# A minibinder against NADH-quinone oxidoreductase subunit E

The target is subunit E of NADH-quinone oxidoreductase from Fusobacterium: MISKEFYKELEEFIENLPDKKDDVKILNFVVEKLDSIPKEVQKFIANKTGILEISIENTINFYPKFRNKVSDLKEVIICTGMICGQMNGHKIYKELMEMLEVDSNGISKNRKIILLTKRCLGRCKKAPNISIDGEIYSLVNLKNIKKILGL

The starting binder has 80 residues: GYYYDLSEEEKEKRMKEYVKEVARDVKSSPKLKVKELIVERDGDYFYAAIVFTDGGFIYLTEGEKTEDKAIEVNEFYKNQ

Folding the sequences together gives this model.
């Protein structure tokens, strides 16, 4: 999940633009902060500005600097609620933060993974759990996490 | 789960042990930089949590019935 802080900064940037429909400047800001342009962020821009999603997509595809930044980020969500944490969920989060060298937006150094947290994934008896692009993996540990992620 | 079957005394004991463990692991991590401690409200329940600079959360409690109880957990964490 893209951080709440990023969306707050993006919203403030848009609100302060002289032309709130200047999608090129908005996309430059996104690339500067994330080095990518996730679909979730494209939808947020559309909702905030009234620019159609297809128009944003067309702008992205027109500029090489944006076209190469459309993200296929693998969304990795770790359960860090207390019950999962008692089964080492927080240690999985700690290890992934370190192993992937995530940045201040939770994005891995190789720019292929976004690391997110959630209080509950609905599988607490099989804790710890992670979700990878919506698919839940249970009984995760430091030994199997690399295999699950294909690292 | 079985956590919810425990007495309130045992729940508090396990929560405190967990909070101590989290504190040790956060202190030892070069990547887990604490931004703030919060109390997250979700419906009628309050959750003490650590927010990290990457926007991630570690929750220190299950839902508490009062905000003051969640604040007490955050204060306990801070004293570790």
């Amino acid at each position: 999940m893209i951080s709440k802080e990023f969306y707050k900064e993006l919203e403030e940037f848009i609100e302060n633009l002289p032309d709130k429909k200047d999608d090129v400047k908005i996309l430059n800001f996104v690339v500067e902060k994330l080095d990518s342009i996730p679909k979730e962020v494209q939808k947020f821009i559309a909702n905030k500005t009234g620019i159609l999603e297809i128009s944003i997509e067309n702008t992205i595809n027109f500029y090489p600097k944006f076209r190469n930044k459309v993200s296929d980020l693998k969304e990795v969500i770790i359960c860090t609620g207390m019950i999962c944490g008692q089964m080492n969920g927080h240690k999985i989060y700690k290890e992934l933060m370190e192993m992937l060298e995530v940045d201040s937006n939770g994005i891995s150094k190789n720019r292929k993974i976004i690391l997110l947290t959630k209080r509950c994934l609905g599988r607490c008896k099989k804790a710890p759990n992670i979700s990878i692009d919506g698919e839940i993996y249970s009984l995760v540990n430091l030994k199997n996490i690399k295999k699950i992620l294909g690292l | 789960g079985y956590y919810y079957d425990l007495s309130e005394e045992e729940k508090e004991k396990r929560m405190k042990e967990y909070v101590k463990e989290v504190a040790r692991d956060v202190k030892s991590s070069p990547k887990l930089k604490v931004k703030e401690l919060i109390v997250e409200r979700d419906g009628d329940y309050f959750y003490a949590a650590i927010v990290f600079t990457d926007g991630g959360f570690i929750y220190l409690t299950e839902g508490e019935k009062t905000e003051d109880k969640a604040i007490e957990v955050n204060e306990f964490y801070k004293n570790q």

The site runs from a loop at target Thr80 and Gly81, past the hydrophobic Met82 and Ile83, and along a helical face bearing His90, Lys91, Tyr93, Lys94, Met97 and Glu98. Target Ser104 and the stretch from Thr117 to Arg119 extend it. The binder covers this surface with its first helix, three strands and neighboring loops. All structures and binding effects here are computed, and would need experiments to confirm them.

## The first helix and the sheet facing Arg119

The first design makes Asp25→His in the binder's first helix, where the aspartate hydrogen-bonds to target His90 and forms a salt bridge with Lys91. For this variant, the interface is predicted to bind far worse. The binder can no longer be placed reliably on the target, plausibly because histidine lacks the negative charge that suits Lys91. The starting design remains the running best.

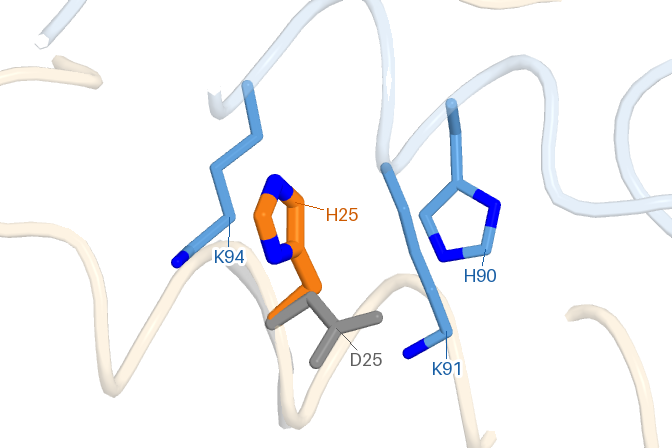
Asp25→His, laid onto the earlier pose near target His90, Lys91 and Lys94, with the old side chain gray, the new one orange and target residues blue. Each close-up shows one of several predicted models, with close polar atoms joined by dashes; the text goes by what most predictions agree on, which may be fewer bonds.

On the binder's second strand, Tyr47→Phe removes the hydroxyl from a ring that lies against target Arg119. Looking at this mutation, the computed verdict is neutral, and it is not kept. Phenylalanine makes the same contact, which suggests that the hydroxyl adds little.

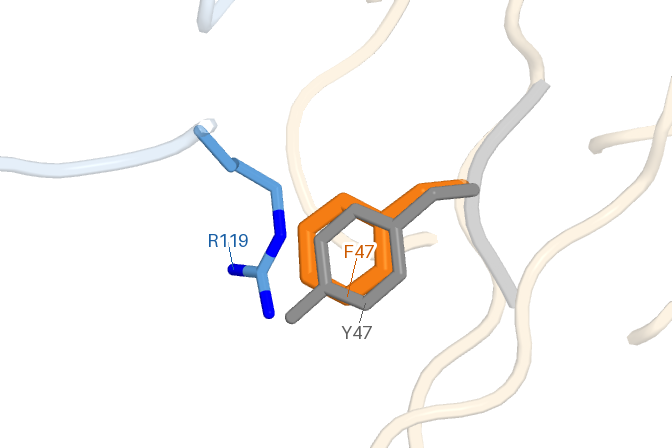
Tyr47→Phe beside target Arg119.

Tyr47→Arg replaces that same ring against Arg119 with a flexible, positive side chain. Here predicted binding goes sharply down. No dependable binding mode emerges, and the likely cause is loss of the ring together with repulsion between the arginines.

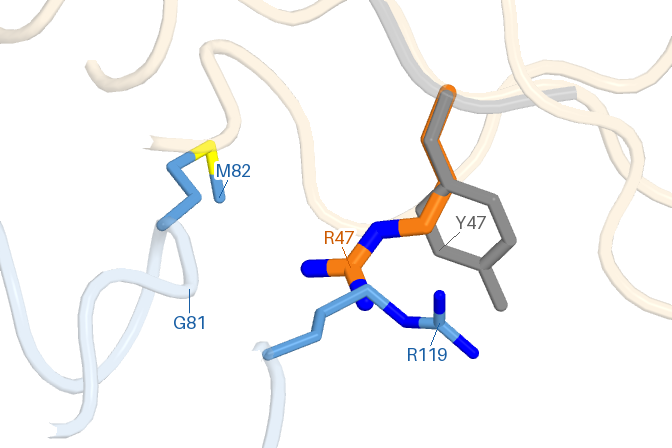
Tyr47→Arg, laid onto the earlier pose, with target Gly81, Met82 and Arg119.

Back on the helix, Tyr18→Ile changes a residue nestled among target Met82, Gly85, Gln86 and His90. For the isoleucine variant, the modelled interface binds far worse. The binder's position becomes uncertain, probably because a shorter, branched side chain cannot span the surface that the ring covers.

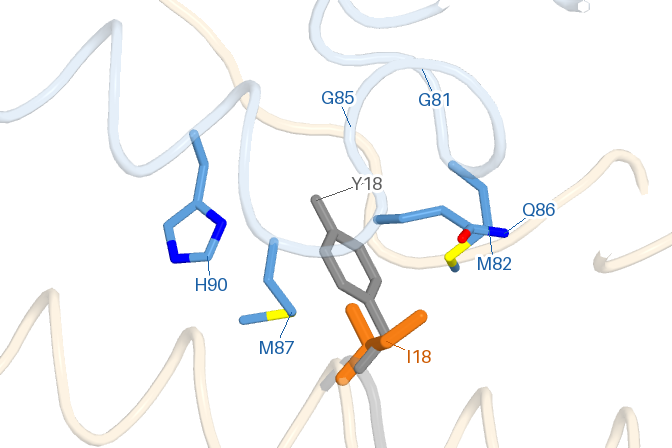
Tyr18→Ile among target residues including Met82, Gly85, Gln86 and His90.

Asp42→Thr alters a first-strand residue that touches target Arg119 and forms a salt bridge with it. The computed verdict is strongly unfavorable. The complex has no well-defined arrangement, as might follow if a neutral hydroxyl cannot stand in for the carboxylate.

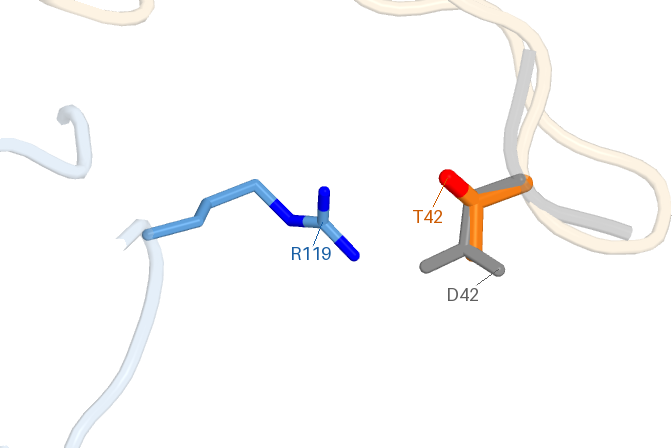
Asp42→Thr, laid onto the earlier pose beside target Arg119.

## The loops and strands across the site

Pro30→Lys falls in the loop after the binder's first helix, where proline rests against target Glu98. Predicted binding goes up, and this design becomes the running best. One might expect a new salt bridge, but Lys30 only grazes Glu98. Instead, binder Ser28 gains a hydrogen bond to target Lys94, so removing the rigid proline may let the end of the helix settle more favorably.

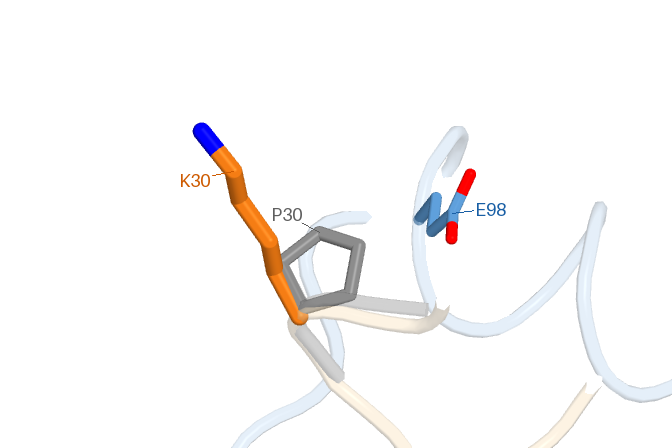
Pro30→Lys beside target Glu98.

With Lys30 in place, Asp42→Trp swaps the acidic partner of target Arg119 for a large aromatic. For this variant, the interface is expected to bind far worse. Again the binder finds no convincing placement. Tryptophan can stack with arginine in principle, but this result and the threonine one both point to a need for the negative charge.

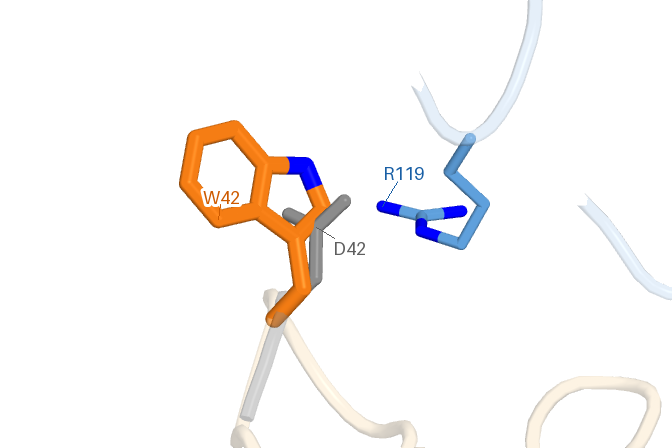
Asp42→Trp, laid onto the earlier pose beside target Arg119.

Tyr59→Trp sits on the binder's third strand, where tyrosine makes a backbone-to-backbone hydrogen bond with target Thr80 and lies against Thr80, Gly81 and Arg119. Looking at this mutation, the predicted verdict is favorable, and Trp59 joins Lys30 in the running best. Tryptophan preserves those interactions and also reaches target Thr117 and Lys118. The broader ring probably helps by covering more surface without disturbing the backbone pairing.

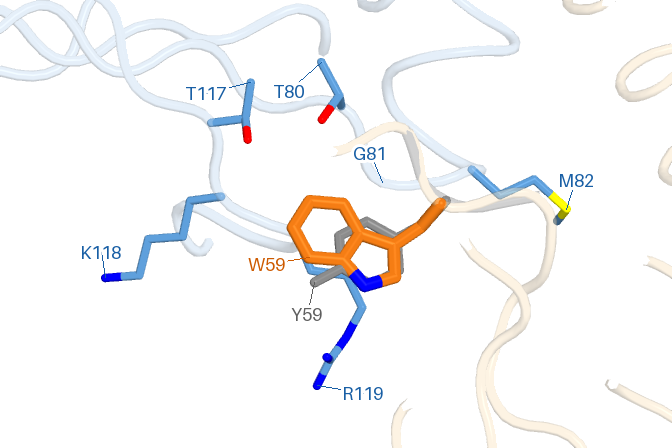
Tyr59→Trp with target Thr80, Gly81, Met82, Thr117, Lys118 and Arg119.

Asp54→Thr changes a binder loop residue that hydrogen-bonds to target Tyr93 and contacts Met97. Computed binding goes up, and the mutation is carried forward. Threonine gives up both interactions and sits against target Ser104, so the contacts alone do not explain the gain. One possibility is that it helps to remove a negative charge near target Asp103.

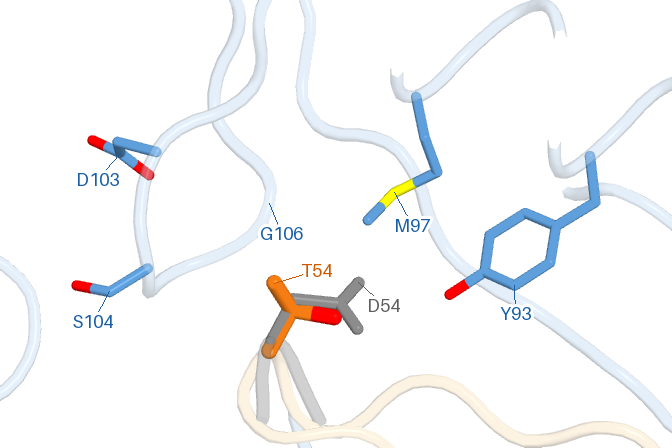
Asp54→Thr, with the old binder laid onto the new pose, near target Tyr93, Met97, Asp103 and Ser104.

## The Met82 patch and the rim

Thr61→Ser trims a methyl group from a binder loop residue that only brushes target Met82. For the serine variant, the interface is predicted to bind about the same, and threonine stays. The contact remains marginal, so the methyl presumably has little to do.

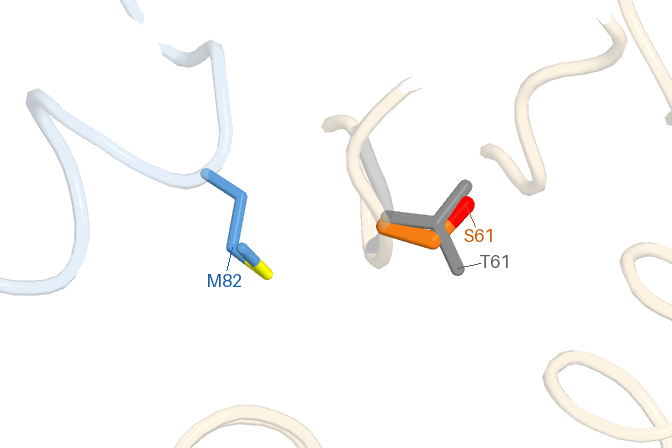
Thr61→Ser beside target Met82.

Near the binder's N terminus, Tyr3→Asn replaces a ring lying over target Met82 and Ile83. The modelled verdict is strongly unfavorable. Asparagine makes no lasting contact with the target, and is probably too short and polar to cover this hydrophobic patch.

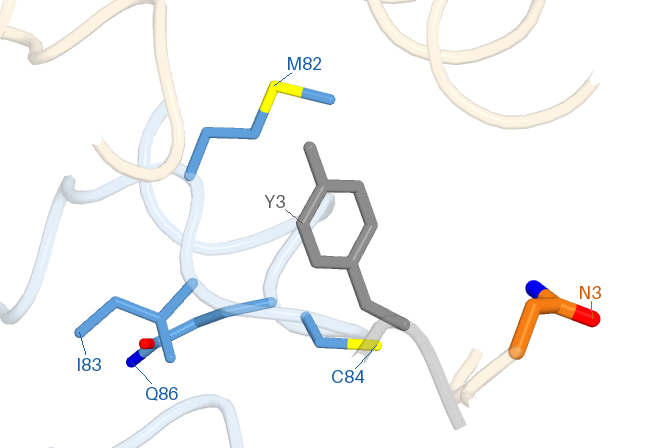
Tyr3→Asn with target Met82, Ile83, Cys84 and Gln86.

Lys35→Glu reverses a charge on the binder's first strand, at a position with no persistent target contact. Predicted binding stays put, and so does the running best. Glutamate finds no partner either, which likely explains the indifference.

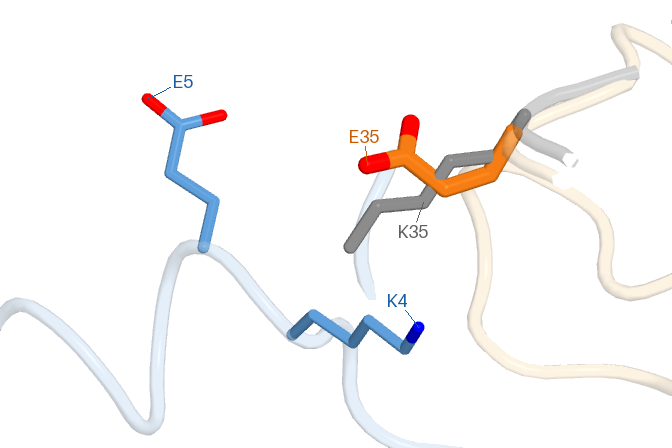
Lys35→Glu with target Lys4 and Glu5.

Arg24→Lys exchanges one basic residue for another on the binder's helix, where the arginine does not engage the target. For this variant, the computed interface binds much as before, and arginine is retained. Lysine also stays clear of the target, so there seems little for it to change.

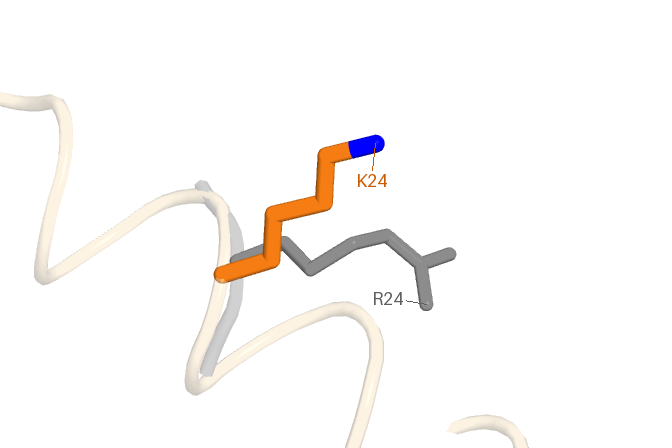
Arg24→Lys, with no target residue close enough to be drawn.

Tyr3→Phe returns to the binder ring over target Met82 and Ile83. Looking at this mutation, the predicted verdict is neutral, and tyrosine stays. Phenylalanine covers the same residues. Set beside the asparagine result, this suggests that the patch needs the hydrophobic ring and can do without the hydroxyl.

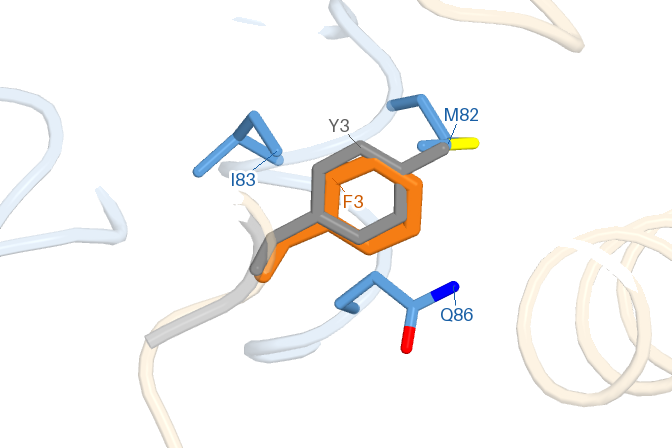
Tyr3→Phe with target Met82, Ile83 and Gln86.

## The His90 helix and the flanks of the site

Val22→Ile adds a carbon to a binder helix residue that sits against target His90. Modelled binding goes down, so valine is kept. Isoleucine still meets His90, while binder Thr54 gains contact with target Met97 and binder Tyr2 loses contact with target Lys125. These distant changes suggest that the extra bulk shifts how the binder is seated.

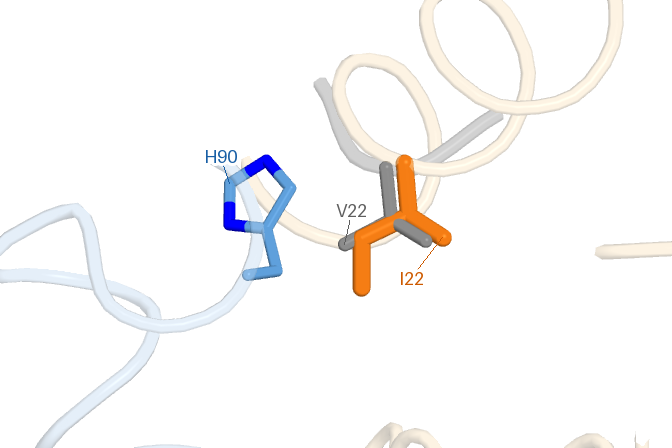
Val22→Ile beside target His90.

Thr54→Ser shrinks the binder loop residue now resting on target Ser104. For the serine variant, the interface is expected to bind about equally well, and Thr54 remains. Serine only skims target Tyr93, Met97 and the loop from Asp103 to Gly106. That so light a touch suffices supports the idea that the earlier gain comes from removing the aspartate.

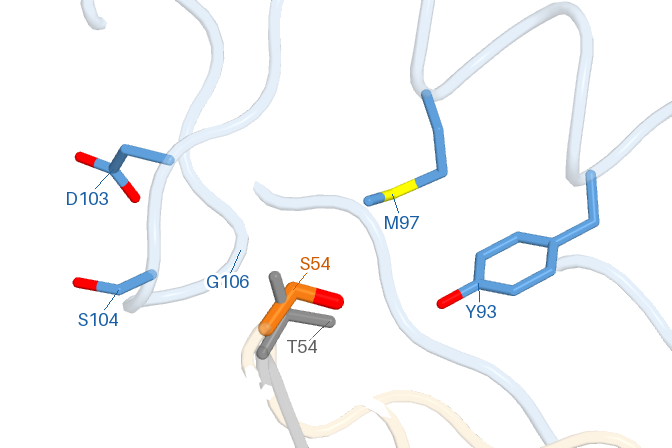
Thr54→Ser near target Tyr93, Met97, Asp103, Ser104 and Gly106.

Leu32→Arg puts a charge in the binder loop where leucine tucks against target Tyr93, Lys94 and Met97. The computed verdict is strongly unfavorable. Arginine keeps Lys94 and Met97 but loses Tyr93. Although binder Thr54 picks up Met97, binder Asp25 loses its salt bridge to target Lys91, and binder Ser29 loses both its contact with Lys94 and its hydrogen bond to Glu98. A positive group probably fits poorly on this largely nonpolar surface beside a lysine, and displaces its neighbors.

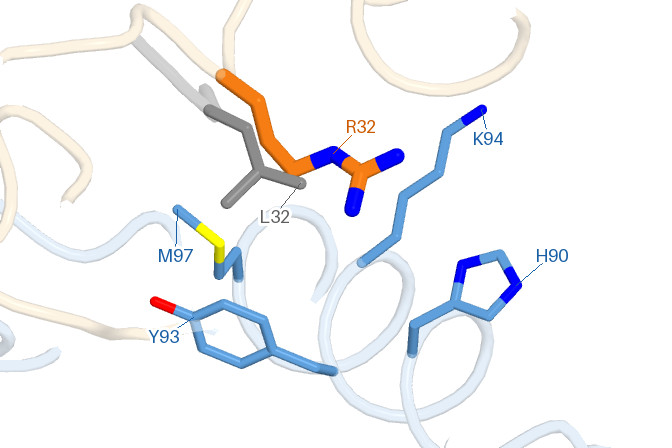
Leu32→Arg with target His90, Tyr93, Lys94 and Met97.

Glu36→Arg reverses the charge of a first-strand binder residue that has no regular partner on the target. Predicted binding stays put, and the mutation is not adopted. Arginine likewise makes no sustained contact, and a new touch between binder Thr54 and target Met97 brings no evident benefit.

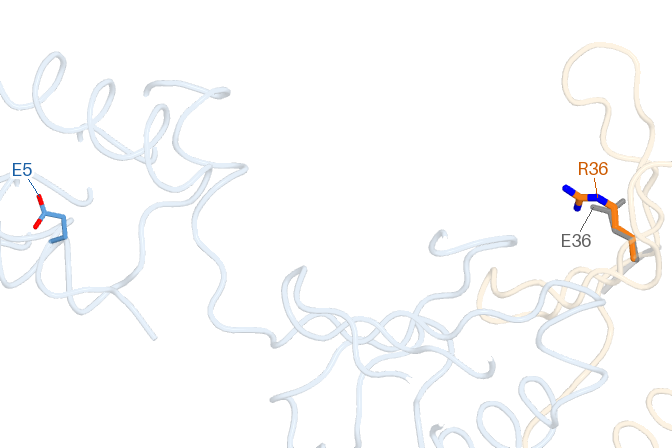
Glu36→Arg with target Glu5.

## The interface as a whole

The best design overall carries Pro30→Lys, Asp54→Thr and Tyr59→Trp. It is predicted to bind far better than the start, and its interface is modelled with confidence.

Its sequence is: GYYYDLSEEEKEKRMKEYVKEVARDVKSSKKLKVKELIVERDGDYFYAAIVFTTGGFIWLTEGEKTEDKAIEVNEFYKNQ

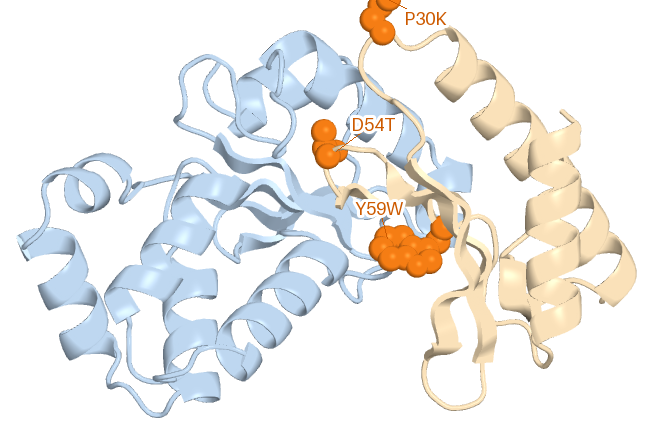
The final complex, with the target pale blue, the binder pale orange and the side chains that differ from the start as orange spheres.

The predictions favor a binder that covers the target's nonpolar surfaces and meets its basic residues with acids. On the binder, that means tyrosine or phenylalanine at position 3 over target Met82 and Ile83, Tyr18 between Met82 and His90, a compact Val22 against His90, and Leu32 against Tyr93 and Met97. Binder Asp25 pairs with target His90 and Lys91. Target Arg119 is best met by binder Asp42, an aromatic ring at 47 and tryptophan at 59, whose backbone also bonds to target Thr80.

In the binder's loops, the predictions prefer lysine to proline at 30, and a small, neutral hydroxyl side chain to aspartate at 54. Positions 24, 35, 36 and 61 tolerate the mutations tried. They argue against giving up the rings at 3, 18 or 47, removing the acids at 25 or 42, enlarging Val22, or placing arginine at 32 or 47, beside the target's own positive charges.